# Nanobody variants against a BrnT family toxin

The target is a bacterial BrnT family toxin: MAKARFEWDSKKDQENQRKHGVSFAKAQFAFADPDRVIAEDFSHSSSERRYYCFGWVEGGVMTVRFTYRDDLIRIFGAGYWRKGKETYERERPIHGRTSRKAEGRS

The starting design is a 117-residue nanobody: EVQLVESGGGLVQPGRSLTLSCAASGFRVSRYIMGWYRQAPGKQRELVAAIRGERTVIADSVKGRFTISRDNAKNSIYLQMNSLRPEDTALYYCAAVVNLIIPNEEWGQGTQVTVSS

Predicted complex (target, then binder):
Amino acid sequence: MAKARFEWDSKKDQENQRKHGVSFAKAQFAFADPDRVIAEDFSHSSSERRYYCFGWVEGGVMTVRFTYRDDLIRIFGAGYWRKGKETYERERPIHGRTSRKAEGRS
Amino acid sequence: EVQLVESGGGLVQPGRSLTLSCAASGFRVSRYIMGWYRQAPGKQRELVAAIRGERTVIADSVKGRFTISRDNAKNSIYLQMNSLRPEDTALYYCAAVVNLIIPNEEWGQGTQVTVSS
């Protein structure tokens, strides 16, 4: 069943554009990359789980920070960050050498 | 019941145009990220173009030649392919991006595009 709904706070989107040069409307397309990597952010485990999506968007690997509840993805941060690019290149199966990923897949 | 049906592929000469169509049922295309993907023999599947809301993205390899569009009334998305080249030869798929913690793209059967003289 198709369940991937997206939303975000417009003020956080504006802040992200000022701070990192990336809109959430652009960041959502990281999820369209068939080689995307999804990982849980365990260091910020609180009452609401946080996740990363590392995916190719317009010439680079974008890191997208989001929460997921009730089939809704809420984006709260995004940027083209070196650590996310490194994780994407290490974890994706694009060269036939990548190990099987365990995070966030069904 | 979710279904995606691609159509519009064929054998064409270089420089010609084709329009691919993807008709969806069981969900509204306007609510989801919808994408066109392609896979050539011996290569990995790659994103060609995607759309959600008023925003689109186009792969660098086809930018300026391909465009994606949506018709909400027909619950369909389209890929307009202009100035076709032999390297565009591939099986083209329509998909919706679904559950993102447990990713599961809704793939269609695909439509073959062959660009050859």
């Amino acid at each position: 069943m198709a369940k991937a709904r997206f939303e975000w706070d417009s003020k956080k989107d504006q802040e992200n554009q000022r701070k990192h040069g990336v809109s959430f409307a652009k960041a959502q397309f990281a999820f369209a990359d068939p080689d995307r990597v999804i990982a849980e952010d365990f260091s910020h485990s609180s009452s609401e789980r946080r996740y990363y999506c590392f995916g190719w968007v317009e010439g680079g690997v974008m890191t997208v920070r989001f929460t997921y509840r009730d089939d809704l993805i809420r984006i709260f941060g995004a940027g083209y960050w070196r650590k996310g690019k490194e994780t994407y290149e290490r974890e994706r199966p694009i060269h036939g050498r990548t190990s099987r990923k365990a995070e966030g897949r069904s | 019941e979710v279904q995606l049906v691609e159509s519009g592929g064929g054998l064409v000469q270089p420089g010609r145009s084709l329009t691919l169509s993807c008709a969806a049922s069981g969900f509204r295309v306007s609510r989801y990220i919808m994408g066109w993907y392609r896979q050539a023999p011996g290569k990995q599947r790659e994103l060609v173009a995607a759309i959600r809301g008023e925003r689109t993205v186009i792969a660098d390899s086809v930018k300026g030649r391909f465009t994606i569009s949506r018709d909400n009334a027909k619950n369909s998305i389209y890929l307009q392919m202009n100035s076709l080249r032999p390297e565009d030869t591939a099986l083209y798929y329509c998909a919706a991006v679904v559950n993102l913690i447990i990713p599961n793209e809704e793939w269609g059967q695909g439509t073959q595009v062959t660009v050859s003289s």

Nothing here is measured: the structures are computed, and each effect on binding is a judgment drawn from the predicted interface. Numbering runs sequentially along each chain, without an antibody scheme.

The nanobody sits against the target helix running from Ala25 to Ala32. Binder Ile33 in CDR1 joins Ala50, Arg52, Arg55 and Val57 in CDR2 around target Phe29, while framework Tyr37 hydrogen-bonds to the backbone of target Ala32. Binder Tyr32 lies along the target's N-terminus. In CDR3, Leu100 rests against target Ala4, Phe31 and Ile73, and Glu105 forms a salt bridge with target Arg36. Each candidate is made from, and compared with, the best design so far, the incumbent.

## 1. I101L

With I101L, the binder is likely on par with the starting design. This CDR3 side chain keeps its contact with target Tyr68 and trades Tyr51 for Ile38, apparently an even exchange between similar hydrophobic residues. Ile101 stays.

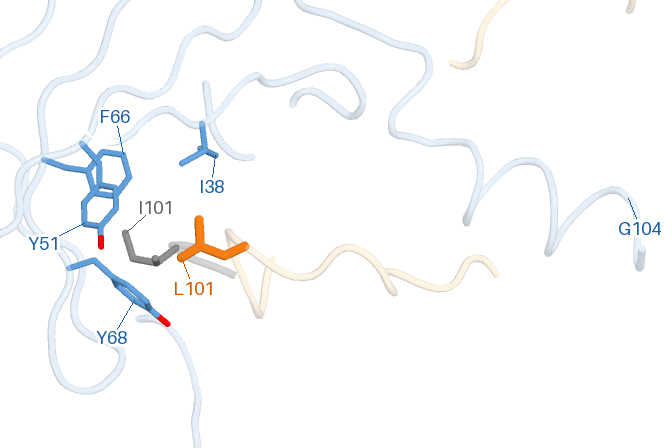
I101L near target Ile38, Tyr51 and Tyr68, with the old side chain gray, the new one orange and target residues blue. Throughout, dashed lines are the polar contacts of just the one model drawn; the text follows the consensus of the predictions, so the two can differ.

## 2. I102H

Compared with the incumbent, I102H produces tighter predicted binding. Neither isoleucine nor histidine holds a lasting contact with the target from this CDR3 position, so the contacts don't explain the gain. His102 is carried forward.

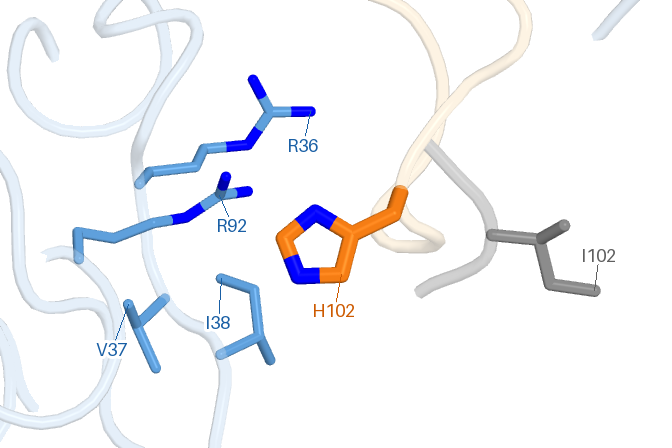
I102H near target Arg36, Ile38 and Arg92, with the old binder laid onto the new pose.

## 3. R52V/V57Q

In the R52V/V57Q mutant, predicted binding is diminished. In CDR2, Val52 still lies against target Phe6, Gln28 and Phe29 and adds Ala4, but cannot make arginine's hydrogen bonds to Gln28 and the Phe6 backbone. Binder Gln57 keeps target Phe29 but loses Glu58, and the nanobody shifts. Either substitution could be responsible, and neither is kept.

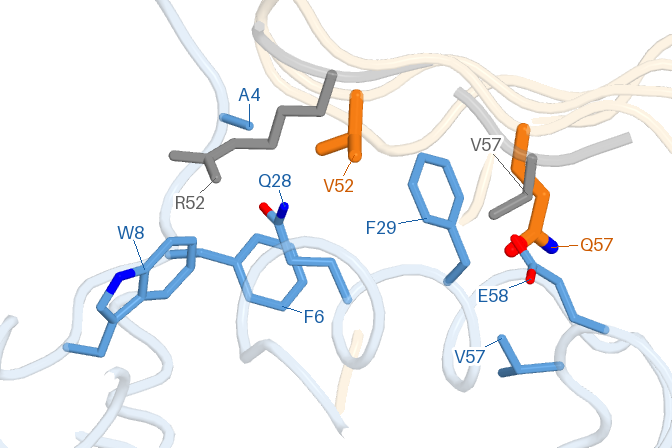
R52V/V57Q with target Phe6, Gln28, Phe29 and Glu58.

## 4. A50I/I101E

With A50I/I101E, modelled binding deteriorates sharply versus the incumbent, and the candidate cannot be placed reliably on the target. In the incumbent, Ala50 touches target Phe29, while Ile101 has no persistent partner. Isoleucine may crowd Phe29, or glutamate may be unwelcome near the target's hydrophobic surface around Tyr68. Both are dropped.

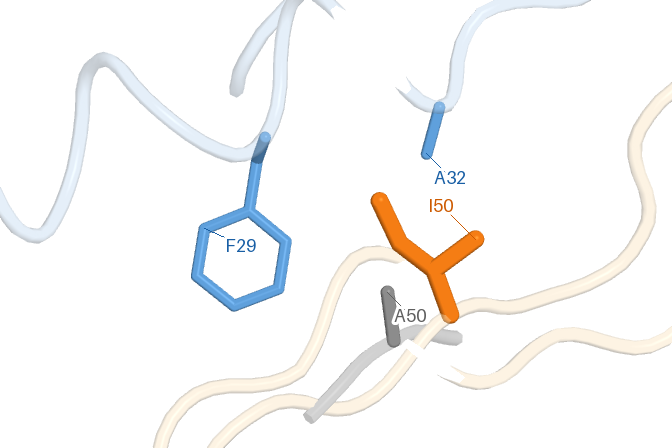
A50I with target Phe29 and Ala32.

## 5. R52F

The R52F substitution is roughly neutral for predicted affinity. Phenylalanine covers target Phe6, Gln28 and Phe29 as arginine does, without the hydrogen bonds. The nanobody moves, gaining backbone hydrogen bonds with target Glu58 and Arg36 and losing packing on Lys3. These changes plausibly cancel, and the incumbent stands.

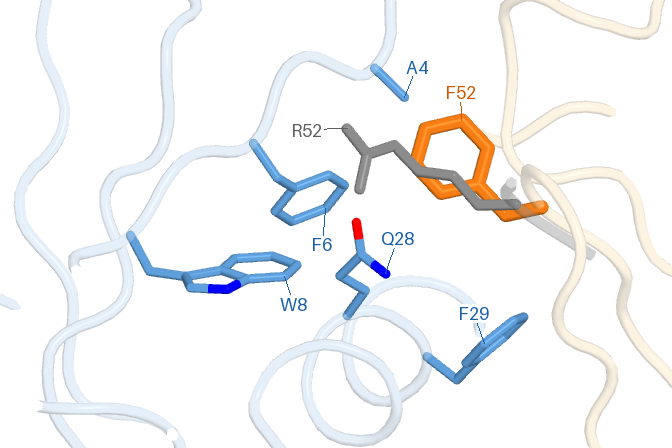
R52F with target Phe6, Gln28 and Phe29.

## 6. I33W/V57R

If the binder takes on I33W/V57R, its engagement with the target will likely be severely impaired. No dependable bound structure emerges. Binder Ile33 and Val57 both flank target Phe29, and much larger side chains may simply not fit there, although the pair doesn't tell us which matters more. Neither is retained.

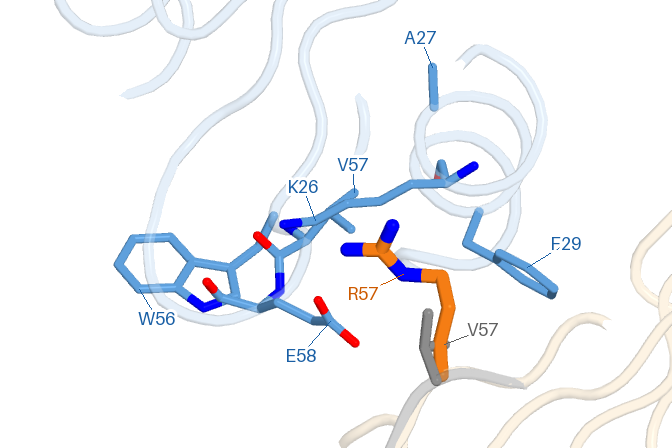
V57R near target Lys26, Phe29 and Glu58, with the variant laid onto the earlier design's pose.

## 7. A96E/V97M

A96E/V97M likely makes a far poorer binder than the incumbent. In CDR3, Glu96 still touches target Lys3 but forms no salt bridge. Binder Val97 has a main-chain hydrogen bond with target Ala4 and nestles against Phe31 and Ala32; Met97 instead meets Pro34 and Arg36 in a shifted pose. Binder Asn99 also loses its main-chain bond to target Ala2, suggesting that the loop is pried from the target's N-terminus. The pair is set aside.

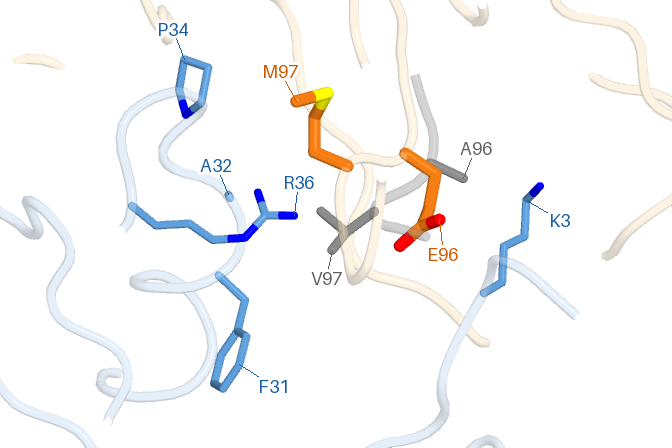
A96E/V97M with target Lys3, Phe31, Ala32, Pro34 and Arg36.

## 8. H102E

Set against the incumbent, H102E produces about equivalent computed binding. Glutamate picks up target Met1, where histidine has no regular contact, but binder Val98 lets go of that same methionine. One contact seems to replace another, and His102 stays.

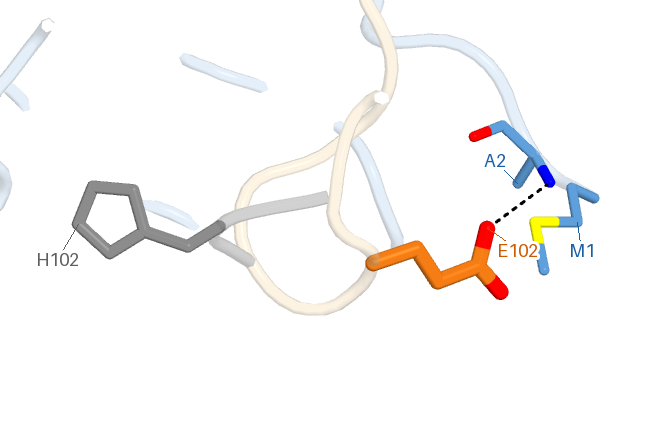
H102E near target Met1 and Ala2, with the old binder laid onto the new pose.

## 9. V57K/V98M

For the V57K/V98M mutant, predicted binding is greatly diminished, with no convincing placement on the target. In the incumbent, Val57 lies against target Phe29 and Glu58, and Val98 against Met1. Lysine could in principle pair with Glu58, but exchanging compact valines for long, flexible chains may spoil the fit at either site. Both valines remain.

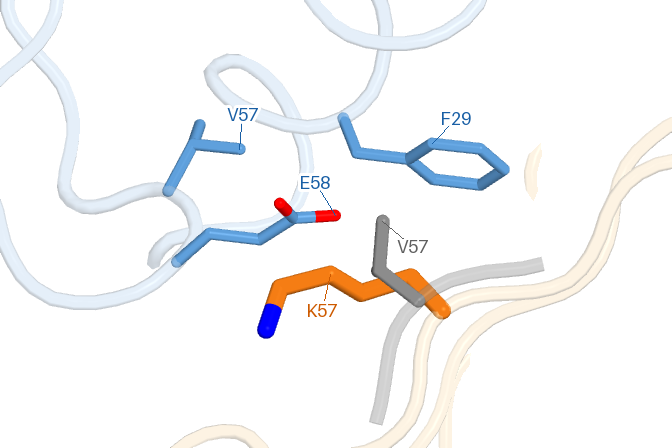
V57K with target Phe29, Val57 and Glu58.

## 10. R55Y/I58Y

With R55Y/I58Y, modelled binding improves over the incumbent. In CDR2, Tyr55 meets target Ala25 and Phe29 just as arginine does, and its ring may suit that nonpolar patch better. Binder Tyr58 only grazes target Glu58, but framework Lys63 now forms a salt bridge with that glutamate. Binder Leu100 also reaches target Phe6, while some contacts with Lys3 and Ala4 lapse. Neither tyrosine can be credited alone, and both are carried forward.

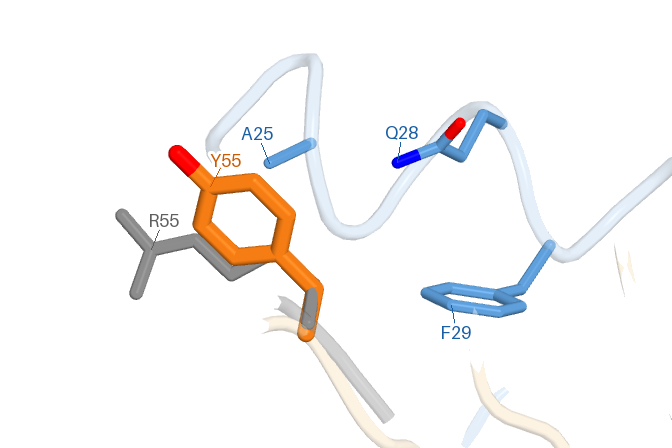
R55Y with target Ala25, Gln28 and Phe29.

## 11. R31D

The R31D substitution leaves expected affinity about unchanged. In CDR1, Arg31 merely brushes target Ala4, and aspartate finds no stable partner, so reversing the charge seems to have little to act on in this pose. The incumbent is retained.

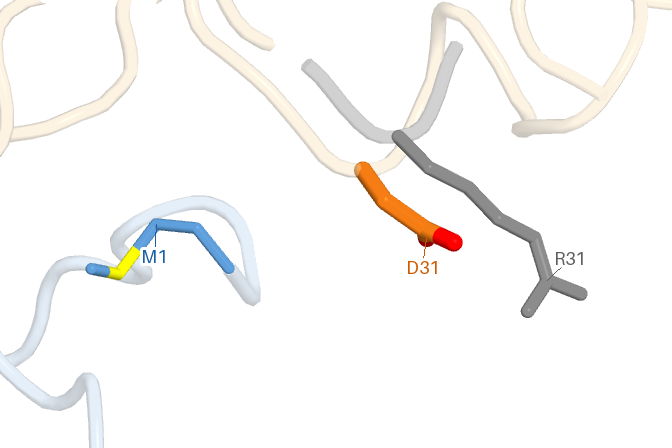
R31D with target Met1.

## 12. I33R

If the binder takes on I33R, its hold on the target will likely be much weaker. The complex no longer has a trustworthy arrangement. Binder Ile33 sits against the rings of target Phe6 and Phe29, where a long, charged side chain is probably hard to accommodate. Because this substitution comes alone, the loss belongs to position 33. Isoleucine stays.

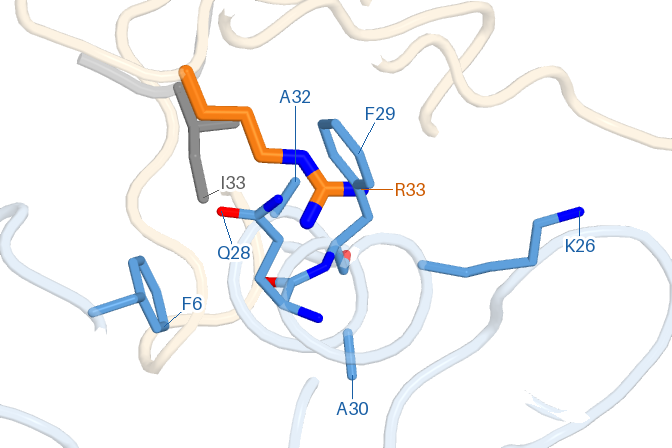
I33R near target Phe6, Gln28 and Phe29, with the variant laid onto the earlier design's pose.

## 13. R31D/R52F

R31D/R52F likely makes a far better binder than the incumbent. Binder Asp31 now forms a salt bridge with target Lys3 and a main-chain hydrogen bond with Ala4. Binder Phe52 gives up arginine's hydrogen bond to target Gln28 and spreads across Ala4, Phe6, Gln28 and Phe29.

Each substitution is neutral alone, although R52F was tested before Tyr55 and Tyr58 were present. The benefit therefore seems to depend on context, perhaps because both residues engage the same N-terminal stretch of the target. This candidate becomes the incumbent.

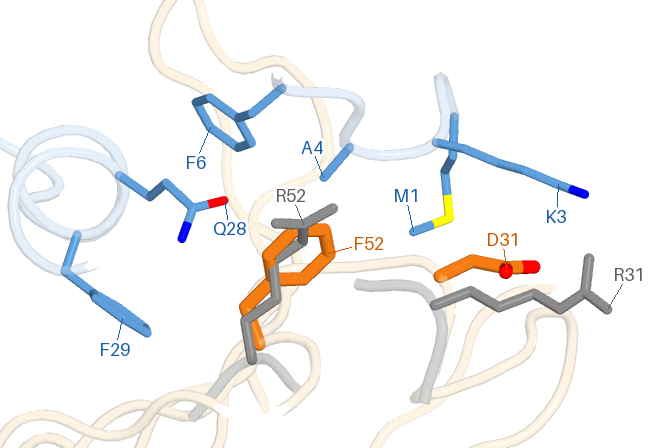
R31D/R52F with target Lys3, Ala4, Phe6, Gln28 and Phe29.

## 14. P103W

Compared with the incumbent, P103W produces far looser predicted binding. Tryptophan keeps proline's contact with target Arg36 and adds His95, while binder Glu105 comes away from target Pro34. Other contacts are gained, so the size of the loss is poorly explained; proline may help hold CDR3 in shape. Pro103 is kept.

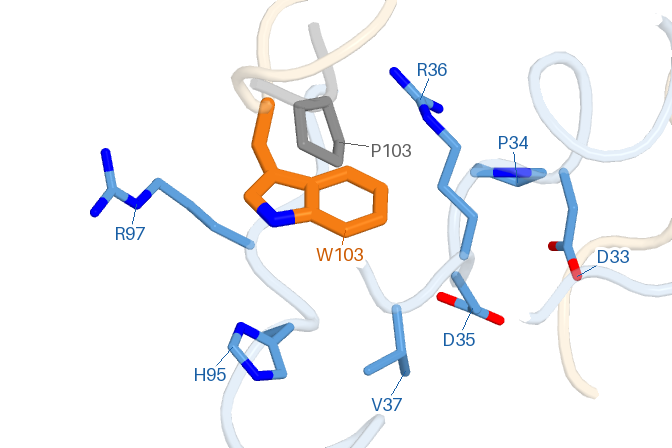
P103W with target Pro34, Arg36 and His95.

## 15. F52V

In the F52V mutant, computed binding is preserved. Valine retains target Gln28 and Phe29 but falls short of Ala4 and Phe6. Meanwhile binder Ile33 trades target Phe29 for Phe31, and binder Tyr55 reaches target Trp8, which may compensate. An aromatic ring appears dispensable at 52 in this background, but with no gain, Phe52 stays.

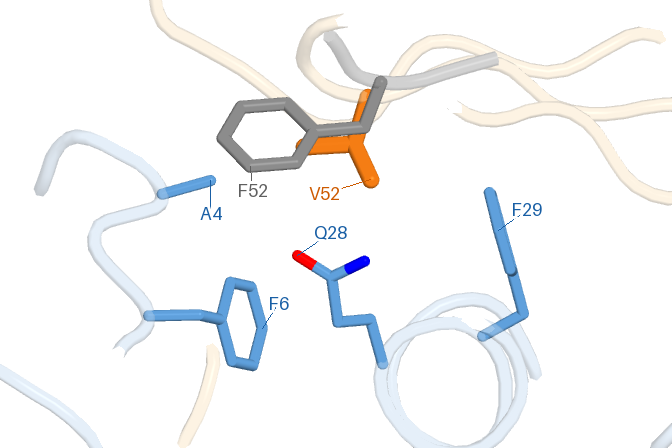
F52V with target Ala4, Phe6, Gln28 and Phe29.

## 16. D31T/Y58F

With D31T/Y58F, predicted binding deteriorates versus the incumbent. Binder Thr31 loses the salt bridge to target Lys3 and the main-chain bond to Ala4, and binder Val2, Phe27 and Tyr32 release target Met1. Binder Phe58 gains a backbone hydrogen bond with target Glu58. The loosened N-terminus is the likelier cause, though the substitutions aren't separated. Neither goes forward.

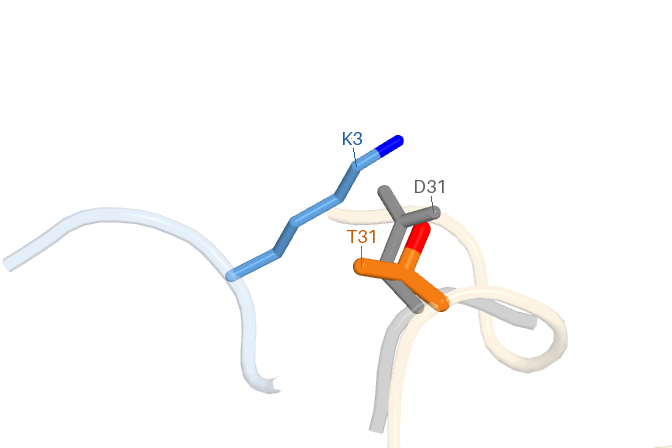
D31T with target Lys3.

## 17. F52Y/L100K

The F52Y/L100K substitutions greatly reduce predicted affinity. Binder Lys100 keeps leucine's contacts with target Ala4, Phe6, Phe31 and Ile73, and even adds a hydrogen bond to the Ala4 backbone. That may not repay the cost of putting a charge among nonpolar residues. Binder Tyr52 loses target Ala4, and packing on target Pro34 thins, so lysine cannot take sole blame. The incumbent stands.

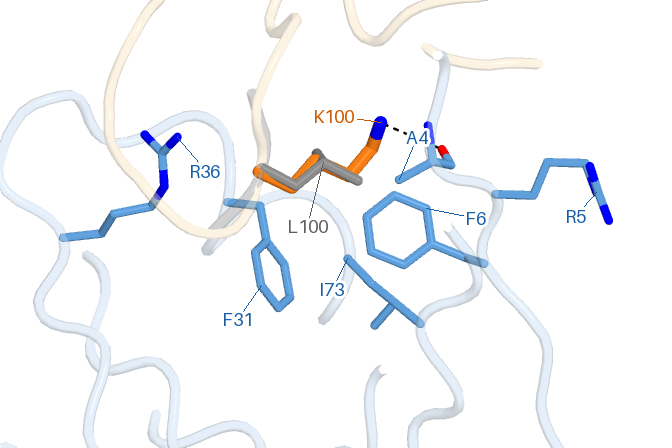
L100K with target Ala4, Phe6, Phe31 and Ile73.

## 18. E105W

If the binder takes on E105W, its engagement will likely be impaired. Tryptophan lies across target Ala32, Asp33 and Pro34, but glutamate's salt bridge to Arg36 is gone, and binder Pro103 leaves that arginine too. Broader packing apparently doesn't replace the charge pair. Glu105 stays.

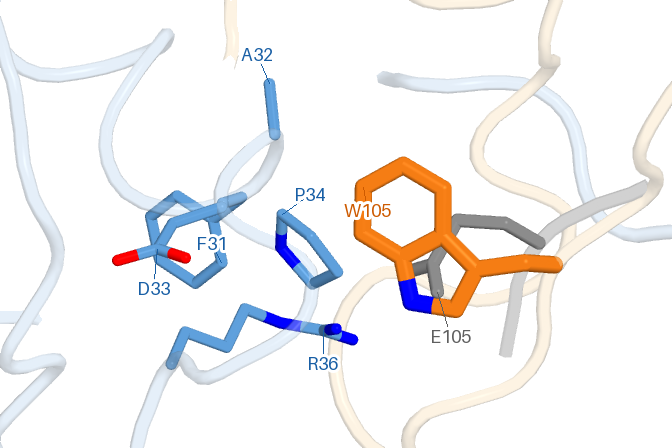
E105W with target Ala32, Asp33, Pro34 and Arg36.

## The resulting design

The top-ranked design is candidate 13: EVQLVESGGGLVQPGRSLTLSCAASGFRVSDYIMGWYRQAPGKQRELVAAIFGEYTVYADSVKGRFTISRDNAKNSIYLQMNSLRPEDTALYYCAAVVNLIHPNEEWGQGTQVTVSS

It carries R31D/R52F/R55Y/I58Y/I102H, has a confidently modelled interface, and is predicted to bind far better than the start.

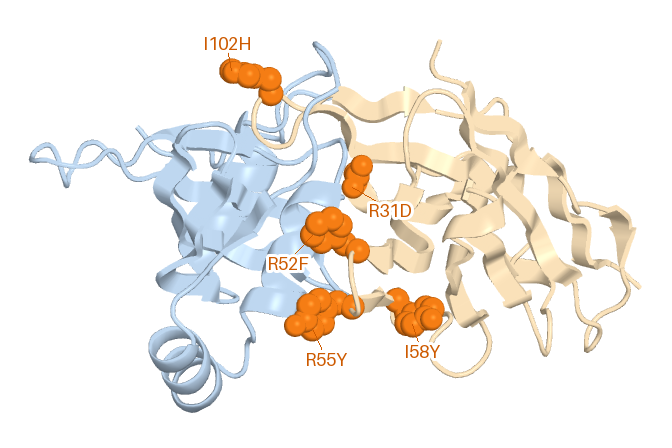
The whole final complex, with the target pale blue, the binder pale orange and side chains that differ from the start as orange spheres.

## What this target wants from a binder

The predictions favor a close hydrophobic fit around target Phe29 and Phe6, supplied by compact binder residues Ile33, Ala50 and Val57, together with Tyr55 and either phenylalanine or valine at 52. Binder Leu100 suits the adjoining nonpolar patch of target Ala4, Phe6, Phe31 and Ile73.

Around that center they favor matched charges: binder Glu105 with target Arg36, binder Lys63 with target Glu58, and binder Asp31 with target Lys3, a pairing that is absent while Arg52 remains. They also favor keeping Pro103 in CDR3. At binder position 102, histidine outranks isoleucine and glutamate does about as well as histidine, for reasons the contacts don't reveal.

The clearest things to avoid in the binder are arginine at 33 and tryptophan at 103 or 105. Longer side chains at 50, 57 or 97 and a charge at 100 also look unfavorable, though that evidence comes only from paired substitutions.